The target is an SMI1/KNR4 family protein from Clostridium.

Target sequence: MKNTIQEKLDKIEKILESDISLLALFSLEKKEENDDIINEVSKINKELAIIYQYSDIRFGEIEFWTEEDLFNEKQFNKLFYGVPQPEDWICIGEVQPYPLLFNKKTGIVNCVISEPGLECEIKEYVKLEQFIDEFVLGKRYFELGIDDEWYEFMEKNEII

Starting nanobody, numbered sequentially: QVQLQESGGGSVQAGGSLTLSCAASGYTSSIYVMGWFRQAPGKENEGVAAITVRSGSTTYADSVKGRFTISRDNAKDTVYLRMNSLKPEDTAIYYCASSRSALFGPGRSTYWGQGTQVTVSS

Co-folded model of the target and the binder:
């Protein structure tokens, strides 16, 4: 039976709560109730609520950042990047060490894969919900170029 | 954790030179980028220069291009900022910073030194 994204995340959270040794590698914590940031980001795109419901999301080399001031394009450090049309982007996290960007107009996730100070190279992926379901929490994880414990964790615990 | 120790600050006349050092210790294998920020009295913190650990790529703020040079000693986890042709407007507290992320600045992956004062008199 294929689990929904939320079912996968709920299962992961429960497993991490039961085994503190896993916190060296992974983290997933829900925000407290009455956090208005979810409503604010949903006005931009409803799919952002998937990640903004959490205060900490780290799956090995993948981390999502859900602080209110991180979705503001002014935080994107222009000293280091020549990202085209920076007003279109929200930095939503990283695939270590590369920033993960959400396009506010298209809903498509991109990753800056270039070295800082060099010509900006951006890899385009898919819309956020599909990115989470298929890459982060799915079998397309290897297309991110990561070799860490996250895929094996997901297999062992029947997340995928 | 990463700890950063700056040195080399001080006072100099306009047109002079100084070299700042920043030595990293602790979990230094995680460092992707190191660099310098500065804060003048009553002004916002601004990026000055940065260098990536693996490739040595450098970038500079427009206000210091051609006058400042960032470099790294690969063997010692130490970066240097050579500051030439100093001007009174370069007066600031200079902070070393390091990050495991290419997004240098905000976020939990950036570590900061205590700062070192640079004063340029006319």
């Amino acid at each position: 039976m294929k689990n929904t994204i939320q079912e996968k995340l709920d299962k992961i959270e429960k497993i991490l709560e039961s085994d503190i040794s896993l916190l060296a590698l992974f983290s997933l914590e829900k925000k407290e109730e009455n956090d208005d940031i979810i409503n604010e980001v949903s006005k931009i795109n409803k799919e952002l609520a998937i990640i903004y419901q959490y205060s900490d999301i780290r799956f090995g080399e993948i981390e999502f950042w859900t602080e209110e001031d991180l979705f503001n394009e002014k935080q994107f450090n222009k000293l280091f990047y020549g990202v085209p049309q920076p007003e279109d982007w929200i930095c939503i996290g990283e695939v270590q060490p590369y920033p993960l960007l959400f396009n506010k107009k298209t809903g498509i996730v991109n990753c800056v894969i270039s070295e800082p100070g060099l010509e900006c190279e951006i890899k385009e992926y898919v819309k956020l919900e599909q990115f989470i379901d298929e890459f982060v929490l799915g079998k397309r994880y290897f297309e991110l170029g990561i070799d860490d414990e996250w895929y094996e964790f997901m297999e062992k615990n029947e997340i995928i | 954790q990463v700890q950063l120790q700056e040195s080399g600050g001080g006072s100099v006349q306009a047109g002079g030179s100084l070299t700042l050092s920043c030595a990293a210790s602790g979990y230094t294998s995680s460092i992707y980028v190191m660099g310098w920020f500065r804060q003048a009295p009553g002004k916002e913190n601004e990026g000055v220069a940065a260098i990536t650990v693996r490739s040595g790529s450098t970038t500079y703020a427009d206000s210091v291009k051609g006058r400042f040079t960032i470099s790294r000693d690969n063997a010692k986890d130490t970066v240097y900022l050579r500051m030439n042709s100093l001007k009174p407007e370069d007066t600031a507290i200079y902070y070393c910073a390091s990050s495991r992320s290419a997004l240098f600045g905000p976020g939990r992956s950036t570590y900061w030194g205590q700062g070192t004062q640079v004063t340029v008199s006319s």

All structures and binding effects here come from computer prediction, not laboratory measurement.

## Trial 1: CDR1 and CDR3

Q: Does Y32N+R108N enhance predicted binding?

A: No, it diminishes it. Neither version docks with confidence, so contacts cannot explain why. The starting nanobody remains the parent sequence.

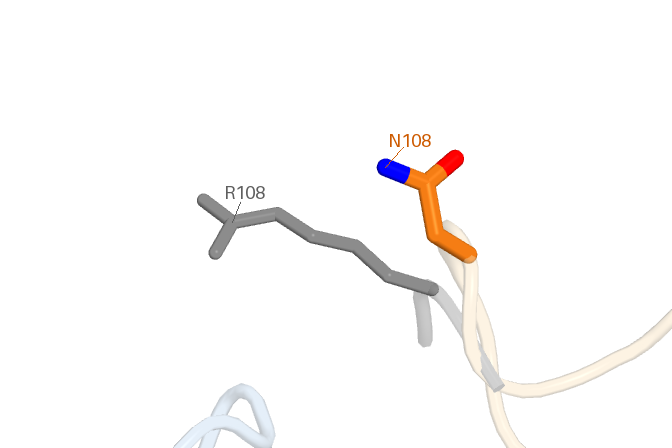
R108N, old binder overlaid on the new pose, with no target residue nearby (close-ups show old side chains gray, new orange, target residues blue). In every panel, a dashed line is a polar contact in that particular model; the text goes by what most predictions agree on, which may be fewer bonds.

## Trial 2: CDR2 and CDR3

Q: Compared with the parent sequence, does T58M+L103V improve predicted binding?

A: No, it declines. The pose is still too uncertain to interpret, and both mutations are dropped.

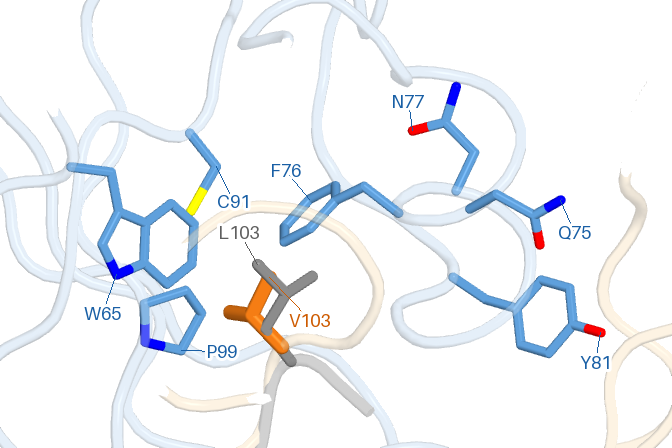
L103V near target W65, Y81 and P99.

## Trial 3: CDR3

Q: G105R and the parent sequence bind about equally in the model: true or false?

A: False; the variant is predicted to bind better, and is kept. A credible pose emerges, with the arginine against target W65, forming salt bridges to E63 and D69. Its positive charge plausibly anchors the loop on this acidic patch.

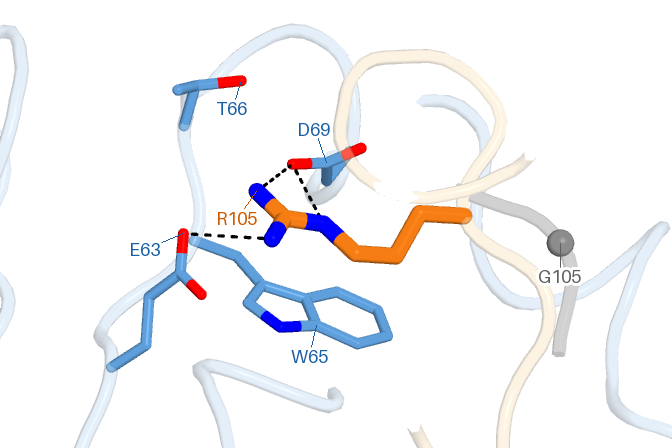
G105R, old binder overlaid on the new pose, with target E63, W65 and D69.

## Trial 4: CDR3

Q: Is predicted binding enhanced by L103V alone?

A: Yes, greatly, and it is kept. Leucine touches target W65, Y81, C91 and P99; valine touches W65, N77 and P99. Binder A50 now reaches target F76, and binder P106 reaches W65, suggesting that the smaller residue lets the nanobody settle closer. Trial 2's different outcome could reflect T58M or the absence of R105.

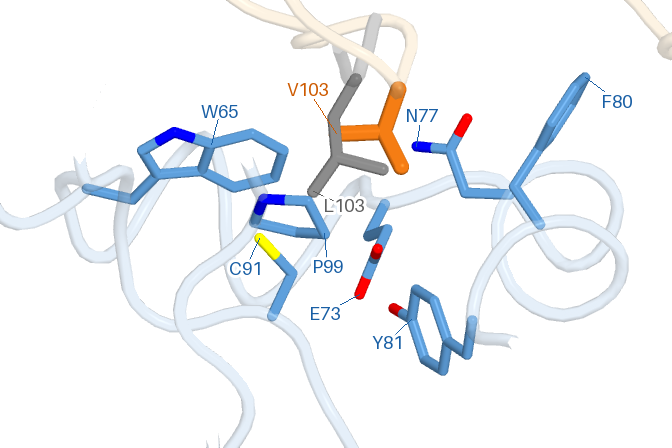
L103V among target W65, N77 and P99.

## Trial 5: CDR1 and CDR3

Q: Does Y32V+A102F improve on the parent sequence's predicted binding?

A: Yes, and both are carried forward. The pose shifts. Binder position 32 loses its hydrogen bond to target E115 but still touches P97. Binder F102 retains alanine's backbone hydrogen bond to P97 and adds packing against P97, Y98, E115 and P116. Prolines make good partners for an aromatic ring, though neither mutation is tested alone.

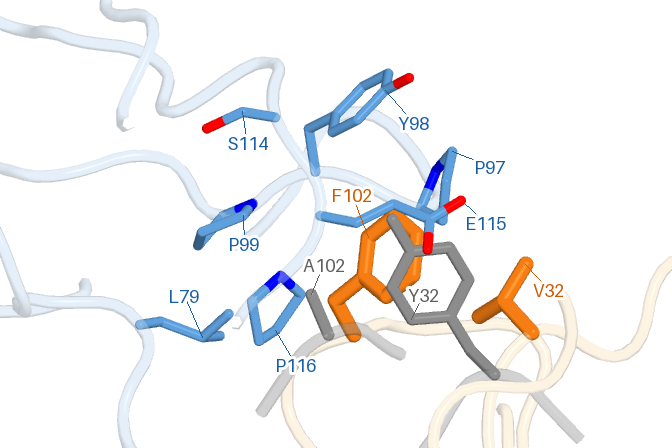
Y32V+A102F beside target P97, Y98, E115 and P116.

## Trial 6: CDR2 and CDR3

Q: A50L+F104Y leaves predicted binding about the same: true or false?

A: False; it is worse. Neither original residue has a stable contact, whereas leucine meets target L79 and F80, and tyrosine meets F80. However, the pose moves and binder R108 loses its salt bridge to target D56. The added bulk may displace the nanobody, and the pair is discarded.

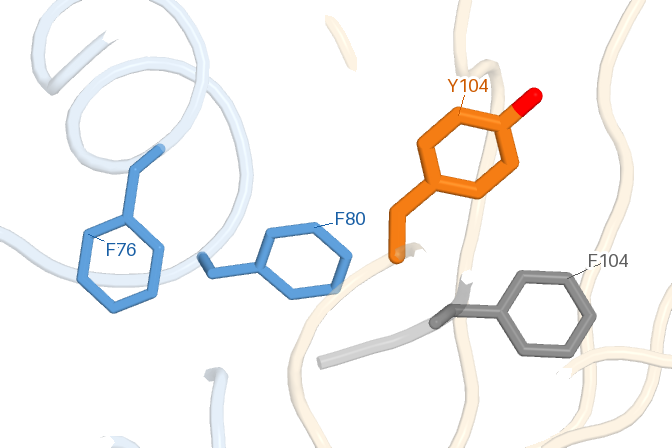
F104Y with target F76 and F80.

## Trial 7: CDR2

Q: Does S57T enhance predicted binding?

A: No, it is essentially unaltered, so serine stays. Both hydroxyls hydrogen-bond to the backbone of target P116. Threonine also rests against P116 and G117, with no evident benefit.

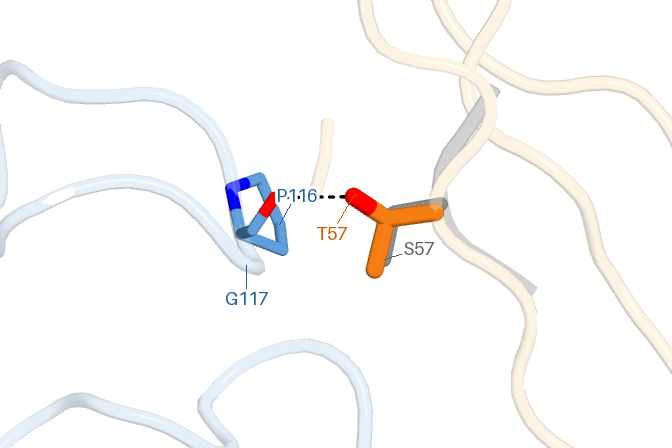
S57T beside target P116 and G117.

## Trial 8: CDR2

Q: Compared with the parent sequence, does R54G improve predicted binding?

A: No, the two are on a par, and the parent sequence stands. Arginine only grazes target E115, while glycine hydrogen-bonds to it through the backbone. The long side chain seems dispensable.

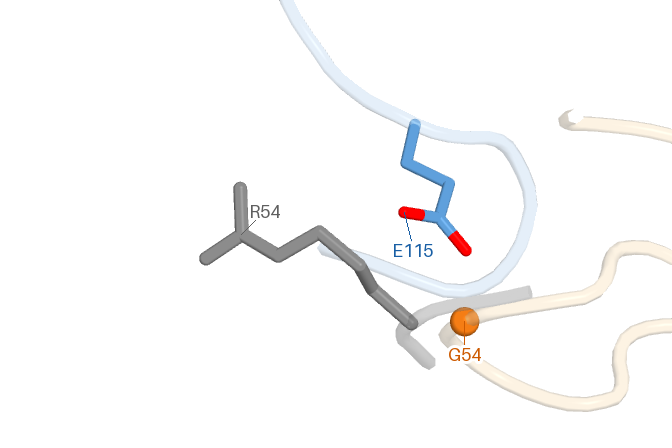
R54G near target E115.

## Trial 9: CDR3

Q: F104S and the parent sequence have similar predicted binding: true or false?

A: False; the variant is worse and is dropped. Serine touches target F76, where phenylalanine has no lasting contact. But as in trial 6, the pose shifts and binder R108 loses target D56. F104 may support the loop's shape.

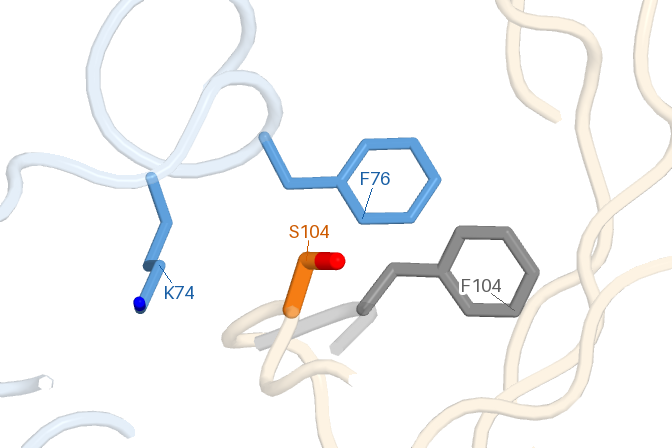
F104S near target K74 and F76.

## Trial 10: CDR2

Q: Is predicted binding enhanced by A50E?

A: No, it is essentially unchanged, so alanine stays. Glutamate forms a salt bridge to target K78 where alanine has no steady partner. The cost of shedding water may cancel the attraction.

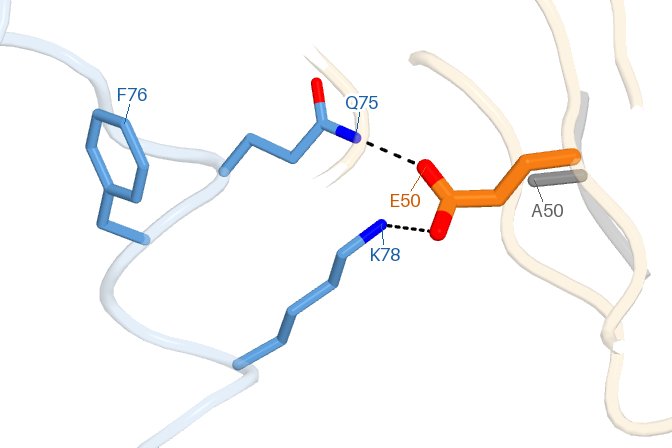
A50E near target F76 and K78.

## Trial 11: CDR2 and CDR3

Q: Does T59I+S101R improve predicted binding over the parent sequence?

A: No, it declines, and neither is kept. Binder position 59 moves from target F76 to L79. At 101, serine's hydrogen bond to target E94 gives way to salt bridges with E63 and E94 and packing on W65. Yet the pose shifts, breaking hydrogen bonds from binder R100 to target Q96 and binder S109 to E94. Those losses may outweigh the new charge pairing.

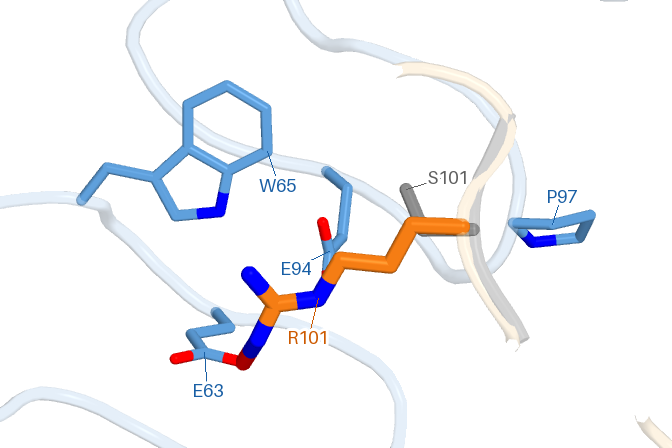
S101R with target E63, W65 and E94.

## Trial 12: CDR2 and CDR3

Q: S55L+P106N matches the parent sequence in predicted binding: true or false?

A: True, roughly, and the pair is not adopted. Leucine trades serine's side-chain hydrogen bond to target E115 for packing, keeping the backbone bond and the L118 contact. Asparagine merely brushes target D69, where proline has no consistent contact.

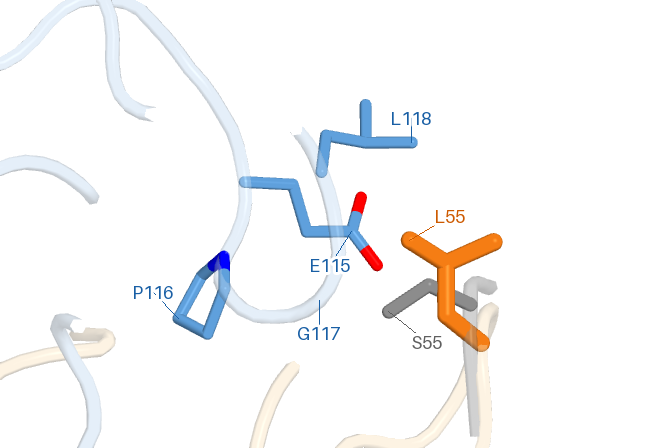
S55L beside target E115 and L118.

## Trial 13: CDR1 and CDR3

Q: Does V32T+V103E enhance predicted binding?

A: No, it is greatly diminished, and both valines stay. Threonine preserves the contact with target P97. Binder V103 lies against target W65, L79 and P99, whereas glutamate lands among W65, F80 and C91. Burying charge in this hydrophobic pocket is the likely cause, although the mutations are not separated.

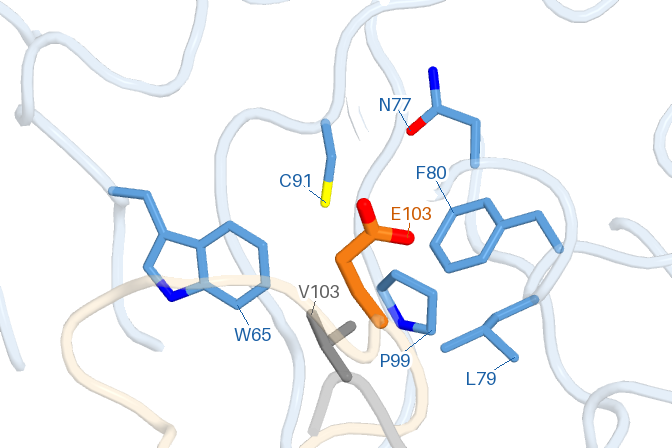
V103E among target W65, F80 and C91.

## Trial 14: CDR3

Q: Compared with the parent sequence, does V103I improve predicted binding?

A: No, it is on a par, so valine remains. Isoleucine keeps target W65, L79 and P99 and adds F80. Both residues branch at the beta carbon, unlike leucine, so shape may matter more here than size.

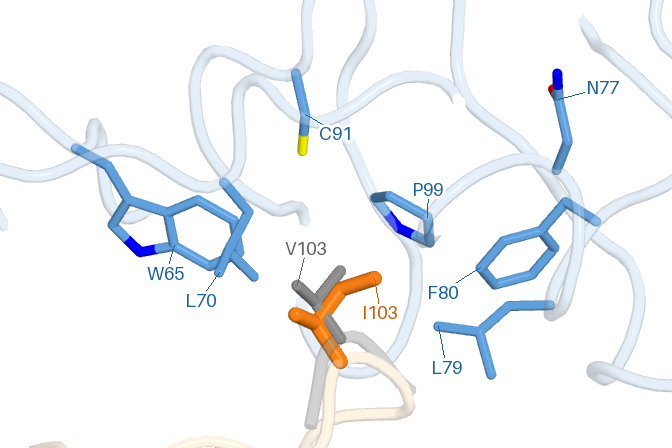
V103I among target W65, L79, F80 and P99.

## Trial 15: CDR2

Q: T52M makes little difference to predicted binding: true or false?

A: False; it is worse and is discarded. Both side chains lie against target P116, and the contacts offer no clear explanation.

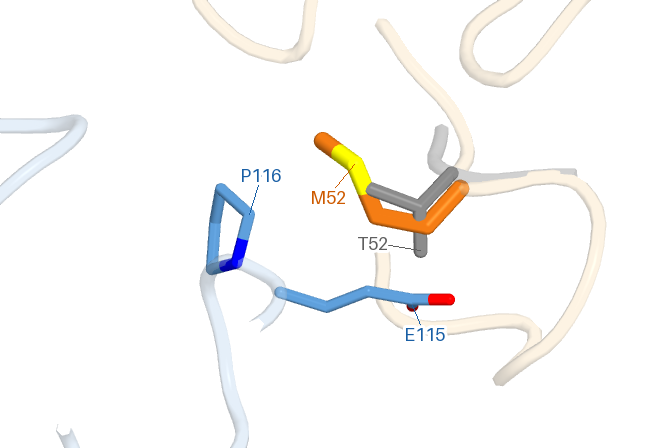
T52M near target E115 and P116.

## Trial 16: CDR3

Q: Is predicted binding enhanced by P106D+G107H?

A: Yes, and both join the parent sequence. Neither original residue holds a stable contact. Aspartate forms a salt bridge with target K74, despite the like-charged E68 nearby, which histidine skims. The pose shifts, bringing binder V33 onto target F80 and framework F37 onto K74 and F76. The broader interface may explain the gain, which belongs to the pair.

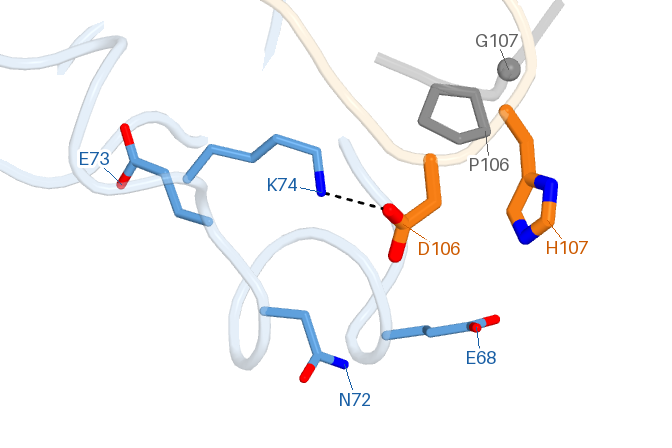
P106D+G107H near target E68 and K74.

## Trial 17: CDR2 and CDR3

Q: Does R54K+R105N improve on the parent sequence's predicted binding?

A: No, it is comparable, and the parent sequence stands. Lysine, like arginine, hardly reaches target E115. Asparagine still packs against target W65 and D69 but gives up the salt bridges to E63, D69 and E94. Binder R100 now pairs with E63, perhaps compensating.

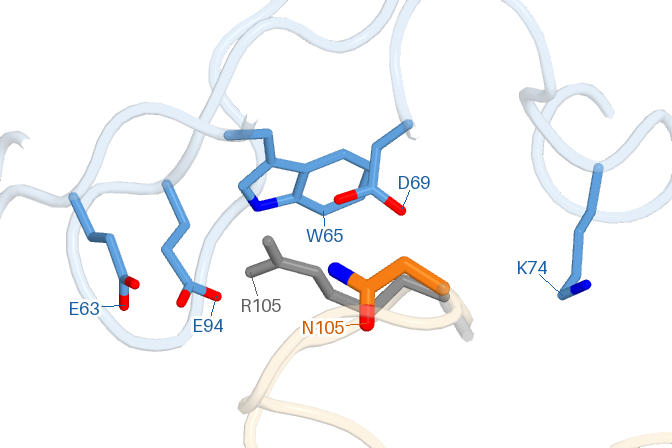
R105N with target E63, W65, D69 and E94.

## What the predictions favor

The best design comes from trial 16 and carries Y32V+A102F+L103V+G105R+P106D+G107H. It has a confidently modelled interface and far better predicted binding than the start.

Final sequence: QVQLQESGGGSVQAGGSLTLSCAASGYTSSIVVMGWFRQAPGKENEGVAAITVRSGSTTYADSVKGRFTISRDNAKDTVYLRMNSLKPEDTAIYYCASSRSFVFRDHRSTYWGQGTQVTVSS

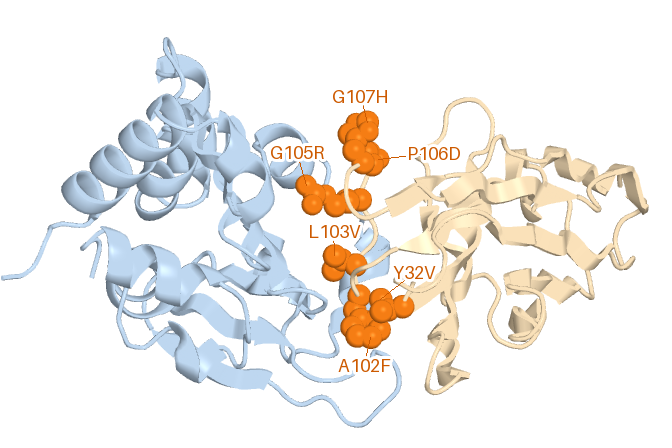
The final complex, with the target pale blue, the binder pale orange and mutated side chains as orange spheres.

CDR3 carries most of the interface. The predictions favor valine or isoleucine at binder position 103, against target W65 and P99. Beside it, the best design uses an aromatic 102 against target P97, Y98 and P116, while binder V33, F37, A50, T59 and F104 cover the hydrophobic patch at target F76 and F80.

Around this core, the predictions favor complementary charge: binder R105 and R108 face target D56, E63, D69 and E94, and binder D106 faces target K74. R105 helps establish the pose, though it appears replaceable later. Small hydroxyl side chains at binder 52 and 101 hydrogen-bond to target E115 and E94, respectively, while binder 54, 55 and 57 tolerate the changes tried.

The predictions argue against methionine at binder 52, replacing F104 and, on evidence from a paired mutation, burying charge at 103. They also warn that a new contact may not be worth having if it pulls the nanobody away from existing ones.